# Redesigning a Minibinder for the Transcription Antitermination Protein NusB

The target was the transcription antitermination protein NusB from Pseudomonadota.

Target sequence: MTSKKVHGRHGSRWLALQGLYAWVLTNNSIPSIEQDLVASDFQFNPQTVDIMPKISFDAPYVHELIHGIAARKSTLDDLMRPHLDRPLEDLNPVEYAVLLIAIYELSERPEIPYKVVINEAILLAKQFGAQDSHKFVNGVLDKTAKALRRRELASA

Starting binder, the first reference: SLEALIKEFEKLAKEFIKILKEAGAIKDSGDKSKEAKKKIKELKKQLLKLAKKVVKAFKKILDDLGGDKPPWETIMMYKIVKLNAKKIEESQ

Here is the predicted structure of the unmutated complex.
């Protein structure tokens, strides 16, 4: 059962991805990144040409994702590194940001079913990544979920 | 070719981001010496000049596309450069 309390989480992940992409590239402070996300020029829906798409999101969840991931970068990197086929530094920034979000949710949000986490990550990779990014993301997350969600996987 | 235009844009945008990170590292170090302040001022001037080049390169991509949407990462790098250049202009 997905959490019904949190409306707009799909849109929150879209915004968090954009913020994390900017953060990875610039190393600007997280408050500055968050401020940029609320600017109309920064929001972008990849399925339209509109610069300021209307998307439902939960601001507290965007905040949690960006701050939570930044605070745990080293841990999240270590969780994904064993399952990568290339050095972490060579990852496409979109793929890396998607993996950061998903692994954060796998480790820090156990109430979100791992299948939901992986499906949302695949959607983001299809929407923002390269042609085969979603296959790469899926492979990494299948292995990472086995490590992080043992009880959930045992009951499936 | 569109690919060549995007590569030239990316080169300029990545150079902007590299210099932006250099300026940020000096600020984060806490070095408030006259030398550090002068270096940051020099880097900000370089950033503004580069931002103009990035904007021109992005316009060439838009012209080549003839109304089609640029790749998402191209748009994101452009927005990152524009927003940070605006912050630099407002701080001076």
């Amino acid at each position: 059962m997905t959490s019904k309390k949190v409306h707009g989480r799909h849109g929150s992940r879209w915004l968090a991805l954009q913020g994390l992409y900017a953060w990875v590239l610039t190393n600007n402070s997280i408050p500055s990144i968050e401020q940029d996300l609320v600017a109309s020029d920064f929001q972008f829906n990849p399925q339209t040409v509109d610069i300021m798409p209307k998307i439902s999101f939960d601001a507290p969840y965007v905040h949690e994702l960006i701050h939570g991931i930044a605070a745990r970068k080293s841990t999240l990197d270590d969780l994904m590194r064993p399952h990568l086929d290339r050095p972490l530094e060579d990852l496409n920034p979109v793929e890396y940001a998607v993996l950061l979000i998903a692994i954060y949710e796998l480790s820090e949000r156990p109430e979100i079913p791992y299948k939901v986490v992986i499906n949302e990550a695949i959607l983001l990779a299809k929407q923002f990544g390269a042609q085969d990014s979603h296959k790469f993301v899926n492979g990494v997350l299948d292995k990472t979920a086995k490590a992080l969600r043992r009880r959930e996987l045992a009951s499936a | 070719s569109l690919e060549a235009l995007i590569k030239e844009f990316e080169k300029l945008a990545k150079e902007f981001i590299k210099i932006l990170k250099e300026a940020g590292a000096i600020k984060d170090s806490g070095d408030k010496s006259k030398e550090a302040k002068k270096k940051i001022k020099e880097l900000k001037k370089q950033l503004l000049k580069l931002a103009k080049k990035v904007v021109k390169a992005f316009k060439k991509i838009l012209d080549d596309l003839g109304g089609d949407k640029p790749p998402w990462e191209t748009i994101m790098m452009y927005k990152i450069v524009k927003l940070n250049a605006k912050k630099i202009e407002e701080s001076q």

All structures here were modelled, and whether a change strengthened, weakened or preserved binding was likewise judged by computation, not by experiment.

## K21E

Lys21 sat on the binder's first helix. Its side chain hydrogen-bonded to the backbone of the target's Leu25 and packed against Thr26, near the end of a target helix. K21E put a negative charge where a positive one had been, at a similar length.

The variant was expected to be a far weaker binder, so the reference stayed as it was. The model could not settle on a reliable placement against the target, which leaves no new contacts to interpret. The reversed charge probably did not suit this spot.

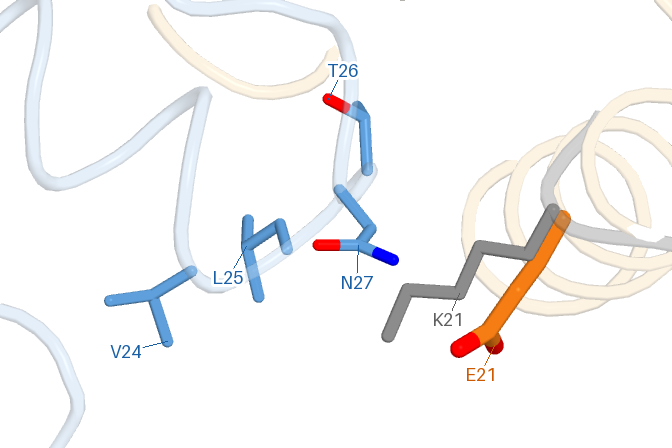
K21E on the binder, with the old side chain in gray, the new one in orange and the target's Val24, Leu25, Thr26 and Asn27 in blue. Dashes in these pictures mark polar contacts in a single prediction; the text counts only contacts that most of the models share.

## L83N

Leu83, on the binder's third helix, only grazed the target's Asp36. L83N swapped a greasy side chain for a polar one of similar size, facing an acidic residue.

This variant ranked higher than the reference and replaced it, so L83N was carried forward. Asn83 made a fuller contact with Asp36. Elsewhere, Lys21 lost its hydrogen bond to the backbone of Leu25, a loss that did not cancel the predicted gain. A polar amide probably sits more comfortably than leucine beside a charged aspartate.

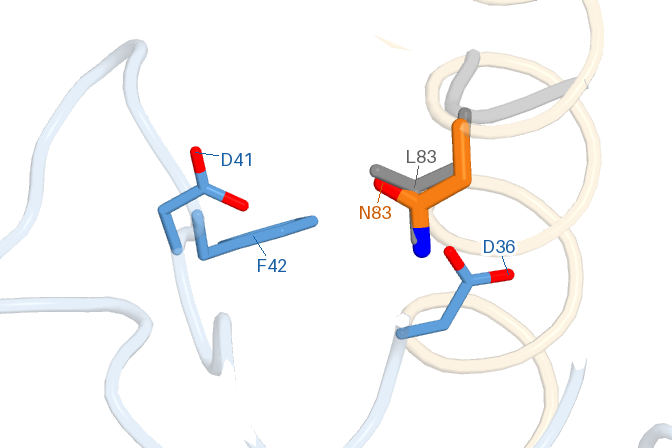
L83N on the binder, shown with the target's Asp36, Asp41 and Phe42.

## K87I

Lys87 lay one helical turn beyond position 83. It hydrogen-bonded to the target's Ser32 and formed a salt bridge with Asp36, both on a target helix. K87I replaced this charged side chain with a branched, purely hydrophobic one.

The mutation was predicted to be severely harmful, and Lys87 was kept. Ile87 did little more than brush Ser32, and the contact with Asp36 was gone. The likely reason is simple: isoleucine can neither pair with a negative charge nor form a side-chain hydrogen bond.

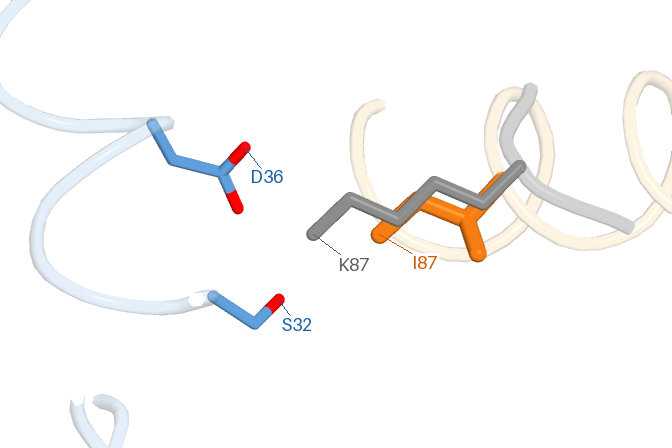
K87I on the binder, shown with the target's Ser32 and Asp36.

## M76K

Met76, in the middle of the third helix, packed against the target's Gln18 and Tyr21. M76K kept a long, flexible side chain but ended it in a positive charge.

By the score, the variant was inferior by a wide margin, and the reference was unchanged. Lys76 still lay against Tyr21 but no longer touched Gln18. Two contacts appeared elsewhere, between the binder's Lys69 and the target's Val49 and between the binder's Trp72 and the target's Pro46, yet they did not rescue the prediction. Burying a charge where methionine had packed was probably costly.

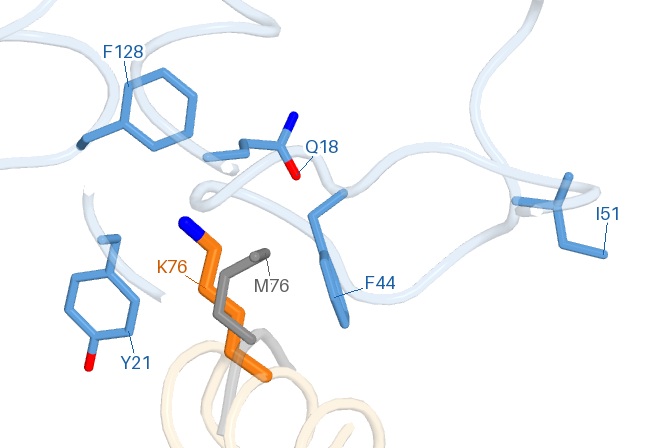
M76K on the binder, shown with the target's Gln18, Tyr21, Phe44, Ile51 and Phe128.

## L62D

Leu62, on the binder's second helix, packed against the target's Phe44. L62D replaced that hydrophobic side chain with a shorter, negatively charged one.

The mutation was predicted to be harmless: the variant ranked level with the reference, which was retained. Asp62 held no lasting contact with the target. The binder's placement shifted, and Lys69 gained a hydrogen bond to the backbone of Pro46. The contact between Leu62 and Phe44 therefore seems to have contributed little.

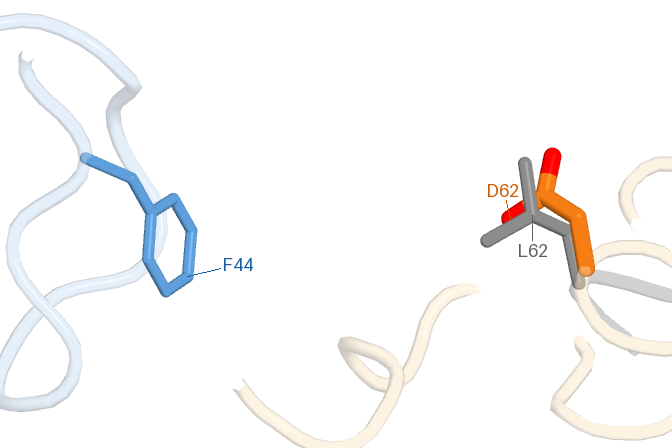
L62D on the binder, shown with the target's Phe44.

## I80Y

Ile80, on the third helix, packed against the target's Tyr21, Ala22 and Leu25, a largely hydrophobic patch. I80Y introduced a larger aromatic side chain carrying a hydroxyl group.

The variant ranked much lower, and Ile80 stayed. No dependable arrangement of the complex emerged, so the fate of the old contacts cannot be read. Tyrosine was perhaps too bulky for a place that isoleucine filled well.

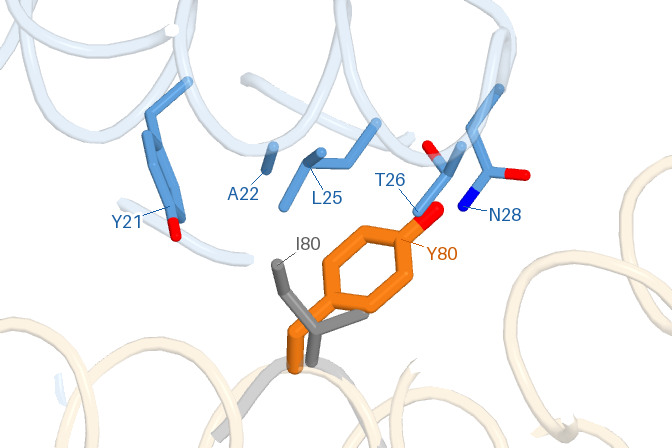
I80Y laid onto the earlier design's pose, shown with the target's Tyr21, Ala22, Leu25, Thr26 and Asn28.

## N83K

Position 83 now held Asn83, packed against the target's Asp36. N83K offered that aspartate a positive charge, on a longer side chain.

The mutation was expected to hurt, and Asn83 was kept. Lys83 still packed against Asp36, so the contacts do not explain the drop. Opposite charges alone were evidently not enough to earn a better prediction here.

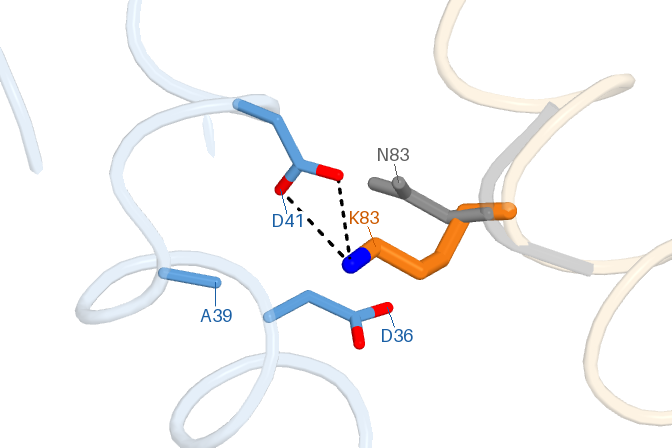
N83K on the binder, shown with the target's Asp36, Ala39 and Asp41.

## L20K

Leu20, on the first helix beside Lys21, packed against the target's Thr26. L20K traded its compact hydrophobic side chain for a long, charged one.

A far weaker binder was expected, and the reference did not change. Lys20 gave up the packing on Thr26 and instead hydrogen-bonded to Asn28, in a target loop. That new polar contact probably did not repay the loss of leucine's hydrophobic packing.

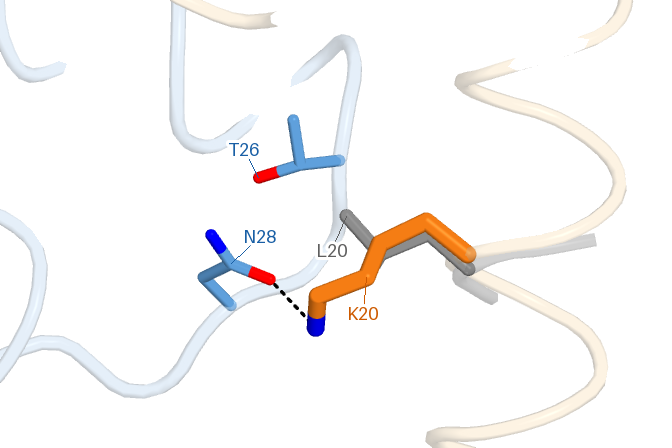
L20K on the binder, shown with the target's Thr26 and Asn28.

## N83Y

Asn83 was again the residue replaced, with its contact to the target's Asp36 at stake. N83Y kept some polarity, through a hydroxyl group, but added a large aromatic ring.

This variant was inferior by the score, and by a large margin, so Asn83 remained. The model gave no trustworthy position for the complex, and hence no contacts to compare. Size is the likeliest difficulty, since asparagine is much smaller.

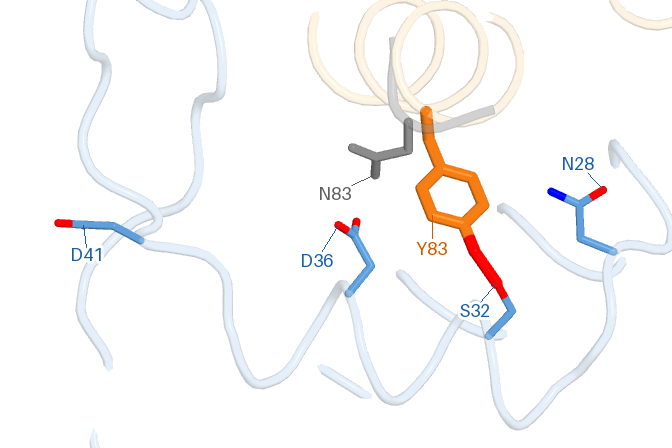
N83Y on the binder, shown with the target's Asn28, Ser32, Asp36 and Asp41.

## F58M

Phe58, on the second helix one turn before Leu62, also packed against the target's Phe44. F58M replaced its aromatic ring with a flexible, still hydrophobic side chain.

The variant ranked about even with the reference, and Phe58 was retained. Met58 kept no stable hold on the target, while the binder's Trp72 picked up a contact with Met52. As at position 62, losing the contact with Phe44 appeared to matter little.

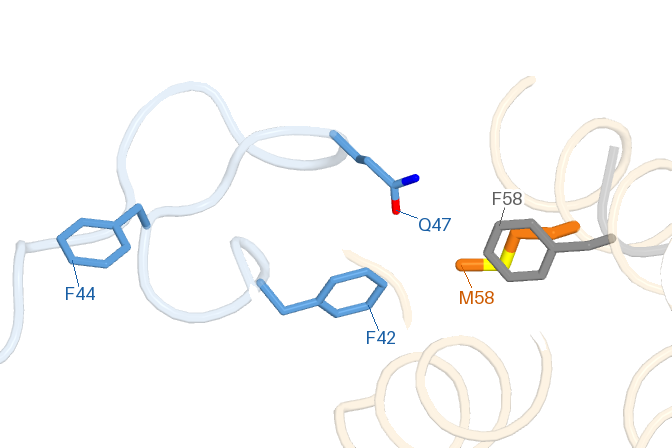
F58M on the binder, shown with the target's Phe42, Phe44 and Gln47.

## W72Y

Trp72, near the start of the third helix, packed against the target's Tyr21, Val94 and Phe128. W72Y kept an aromatic side chain but made it smaller and gave it a hydroxyl group.

The mutation was predicted to be helpful, and W72Y joined L83N in the new reference. The binder's placement shifted. Tyr72 kept Phe128, left Tyr21 and Val94, and reached Trp14, Met52, Pro53 and Gln127. Nearby, Lys69 and Pro70 now packed against Ile51, and Ile75 against Met52. The smaller ring may have let the binder settle closer to this loop, though the shift makes the cause hard to separate from its effects.

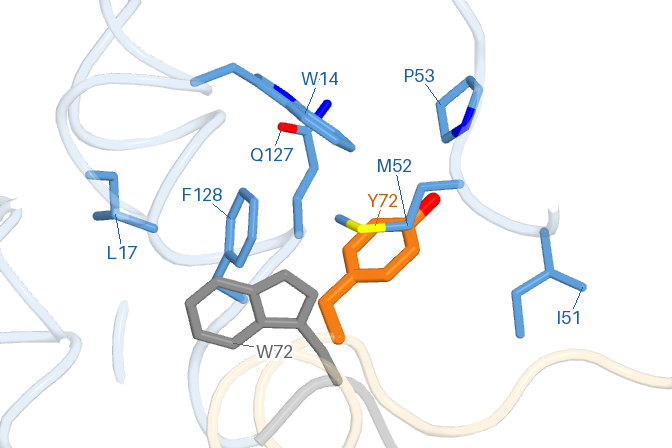
W72Y on the binder, shown with the target's Trp14, Leu17, Ile51, Met52, Pro53, Gln127 and Phe128.

## E73L

Glu73, next to Tyr72, hydrogen-bonded to the target's Tyr21 and packed against both Tyr21 and Val94. E73L removed the charge and offered a hydrophobic side chain instead.

The variant was expected to be a weaker binder, so Glu73 stayed. Leu73 still packed against Tyr21 but lost the hydrogen bond and Val94. The placement shifted too: Lys69 and Pro70 came away from Ile51, and Tyr72 from Met52. Leucine's inability to replace the hydrogen bond probably contributed.

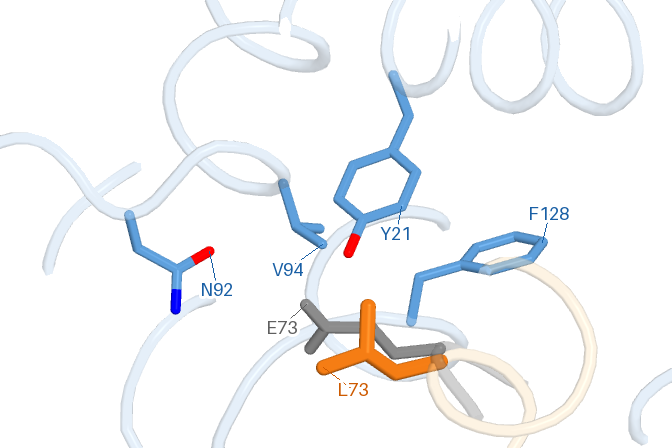
E73L on the binder, shown with the target's Tyr21, Asn92, Val94 and Phe128.

## N83W

Asn83 still packed against the target's Asp36. N83W tested the largest side chain of all at this position, aromatic and mostly nonpolar.

It ranked lower than the reference, and Asn83 was kept. Trp83 did touch Asp36, but Ile80 lost its contact with Leu25. A bulky, mostly nonpolar ring was probably a poor partner for the aspartate.

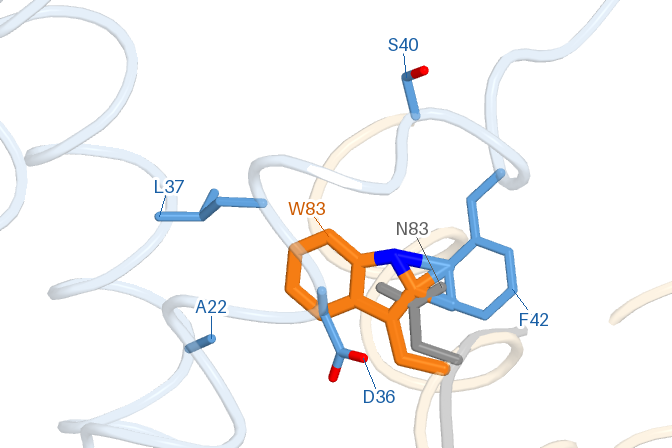
N83W on the binder, shown with the target's Ala22, Asp36, Leu37, Ser40 and Phe42.

## M76E

In the current reference, Met76 packed against the target's Gln18, Tyr21 and Phe128. M76E put a negative charge at this position.

The mutation was predicted to be highly damaging, and Met76 remained. Glu76 kept Gln18 and Tyr21 but lost Phe128, while Tyr72 lost Trp14, Met52 and Pro53. A charged group was probably unwelcome against these aromatic surroundings.

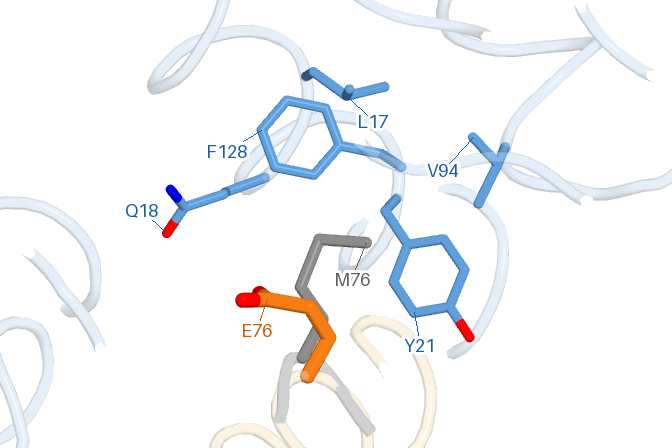
M76E on the binder, shown with the target's Leu17, Gln18, Tyr21, Val94 and Phe128.

## K69F

Lys69, in the loop leading into the third helix, packed against the target's Ile51. K69F exchanged a long, charged side chain for an aromatic one, facing a hydrophobic neighbor.

The variant was inferior by the score, and Lys69 was retained. Phe69 left Ile51 and made only a glancing contact with Met52, while Tyr72 lost Pro53. The added hydrophobic surface apparently found too little to pack against.

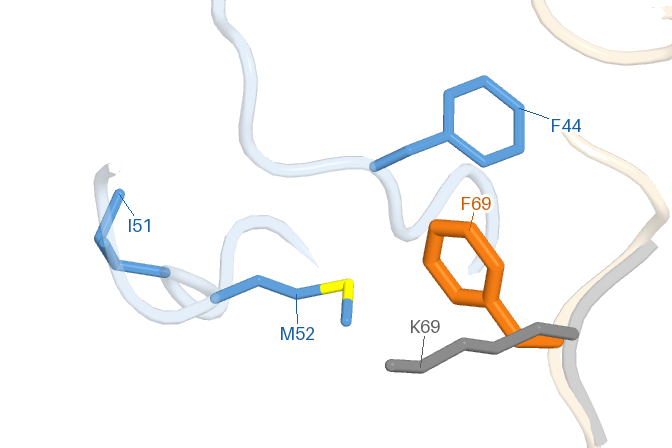
K69F on the binder, shown with the target's Phe44, Ile51 and Met52.

## E73H

Glu73 still held its hydrogen bond to the target's Tyr21 and its packing on Tyr21 and Val94. E73H substituted a ring that is polar and can also hydrogen-bond.

This mutation was expected to hurt, and the reference stood. His73 only skimmed Tyr21 and Phe128, without the hydrogen bond or the Val94 contact. Pro70 also lost Ile51, and Ile80 lost Leu25. Polarity alone evidently did not make histidine a substitute for glutamate.

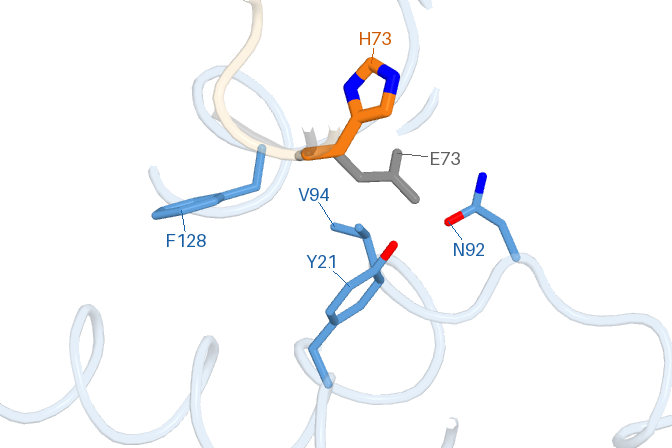
E73H on the binder, shown with the target's Tyr21, Asn92, Val94 and Phe128.

## The final design

The best design carried two mutations, L83N and W72Y, and was predicted to bind far more strongly than the starting one.

Final binder: SLEALIKEFEKLAKEFIKILKEAGAIKDSGDKSKEAKKKIKELKKQLLKLAKKVVKAFKKILDDLGGDKPPYETIMMYKIVKNNAKKIEESQ

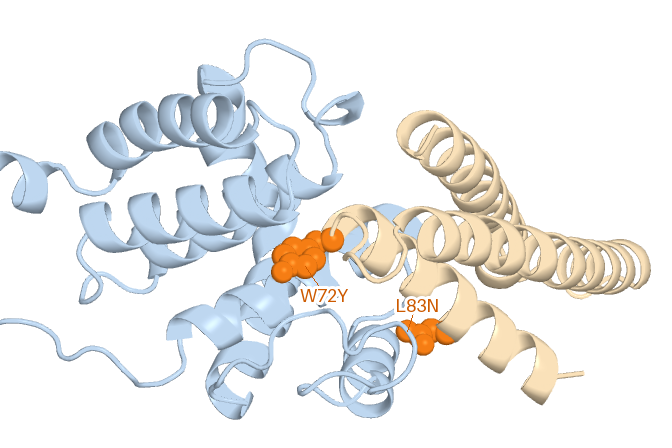
The whole final complex, with the target in pale blue, the binder in pale orange and the side chains that differ from the start as orange spheres.

## What this target wants from a binder

The predictions favored a third helix that carried most of the interface, with a different kind of side chain at each position. Position 72 favored a tyrosine over a tryptophan, among the target's Trp14, Met52, Pro53, Gln127 and Phe128. Position 76 called for an uncharged, hydrophobic side chain: both lysine and glutamate fared badly beside Tyr21. Ile80 suited the patch formed by Tyr21, Ala22 and Leu25, where tyrosine did not.

Polar positions were just as particular. Glu73 was preferred to leucine and histidine, both of which lost its hydrogen bond to Tyr21. Lys87 appeared important for Ser32 and Asp36. At position 83, asparagine outranked leucine, lysine, tyrosine and tryptophan, which argues for a small polar side chain beside Asp36 rather than added charge or bulk.

On the first helix, the predictions favored a hydrophobic residue at 20 and a positive one at 21, although each rests on a single substitution. Lys69 was likewise better than phenylalanine. Positions 58 and 62 looked more forgiving, but they were tested only before W72Y shifted the binder, so that freedom may not carry over fully.

What to avoid, then, is charge at positions 20 and 76, loss of the charge at 87, and large rings at 80 and 83.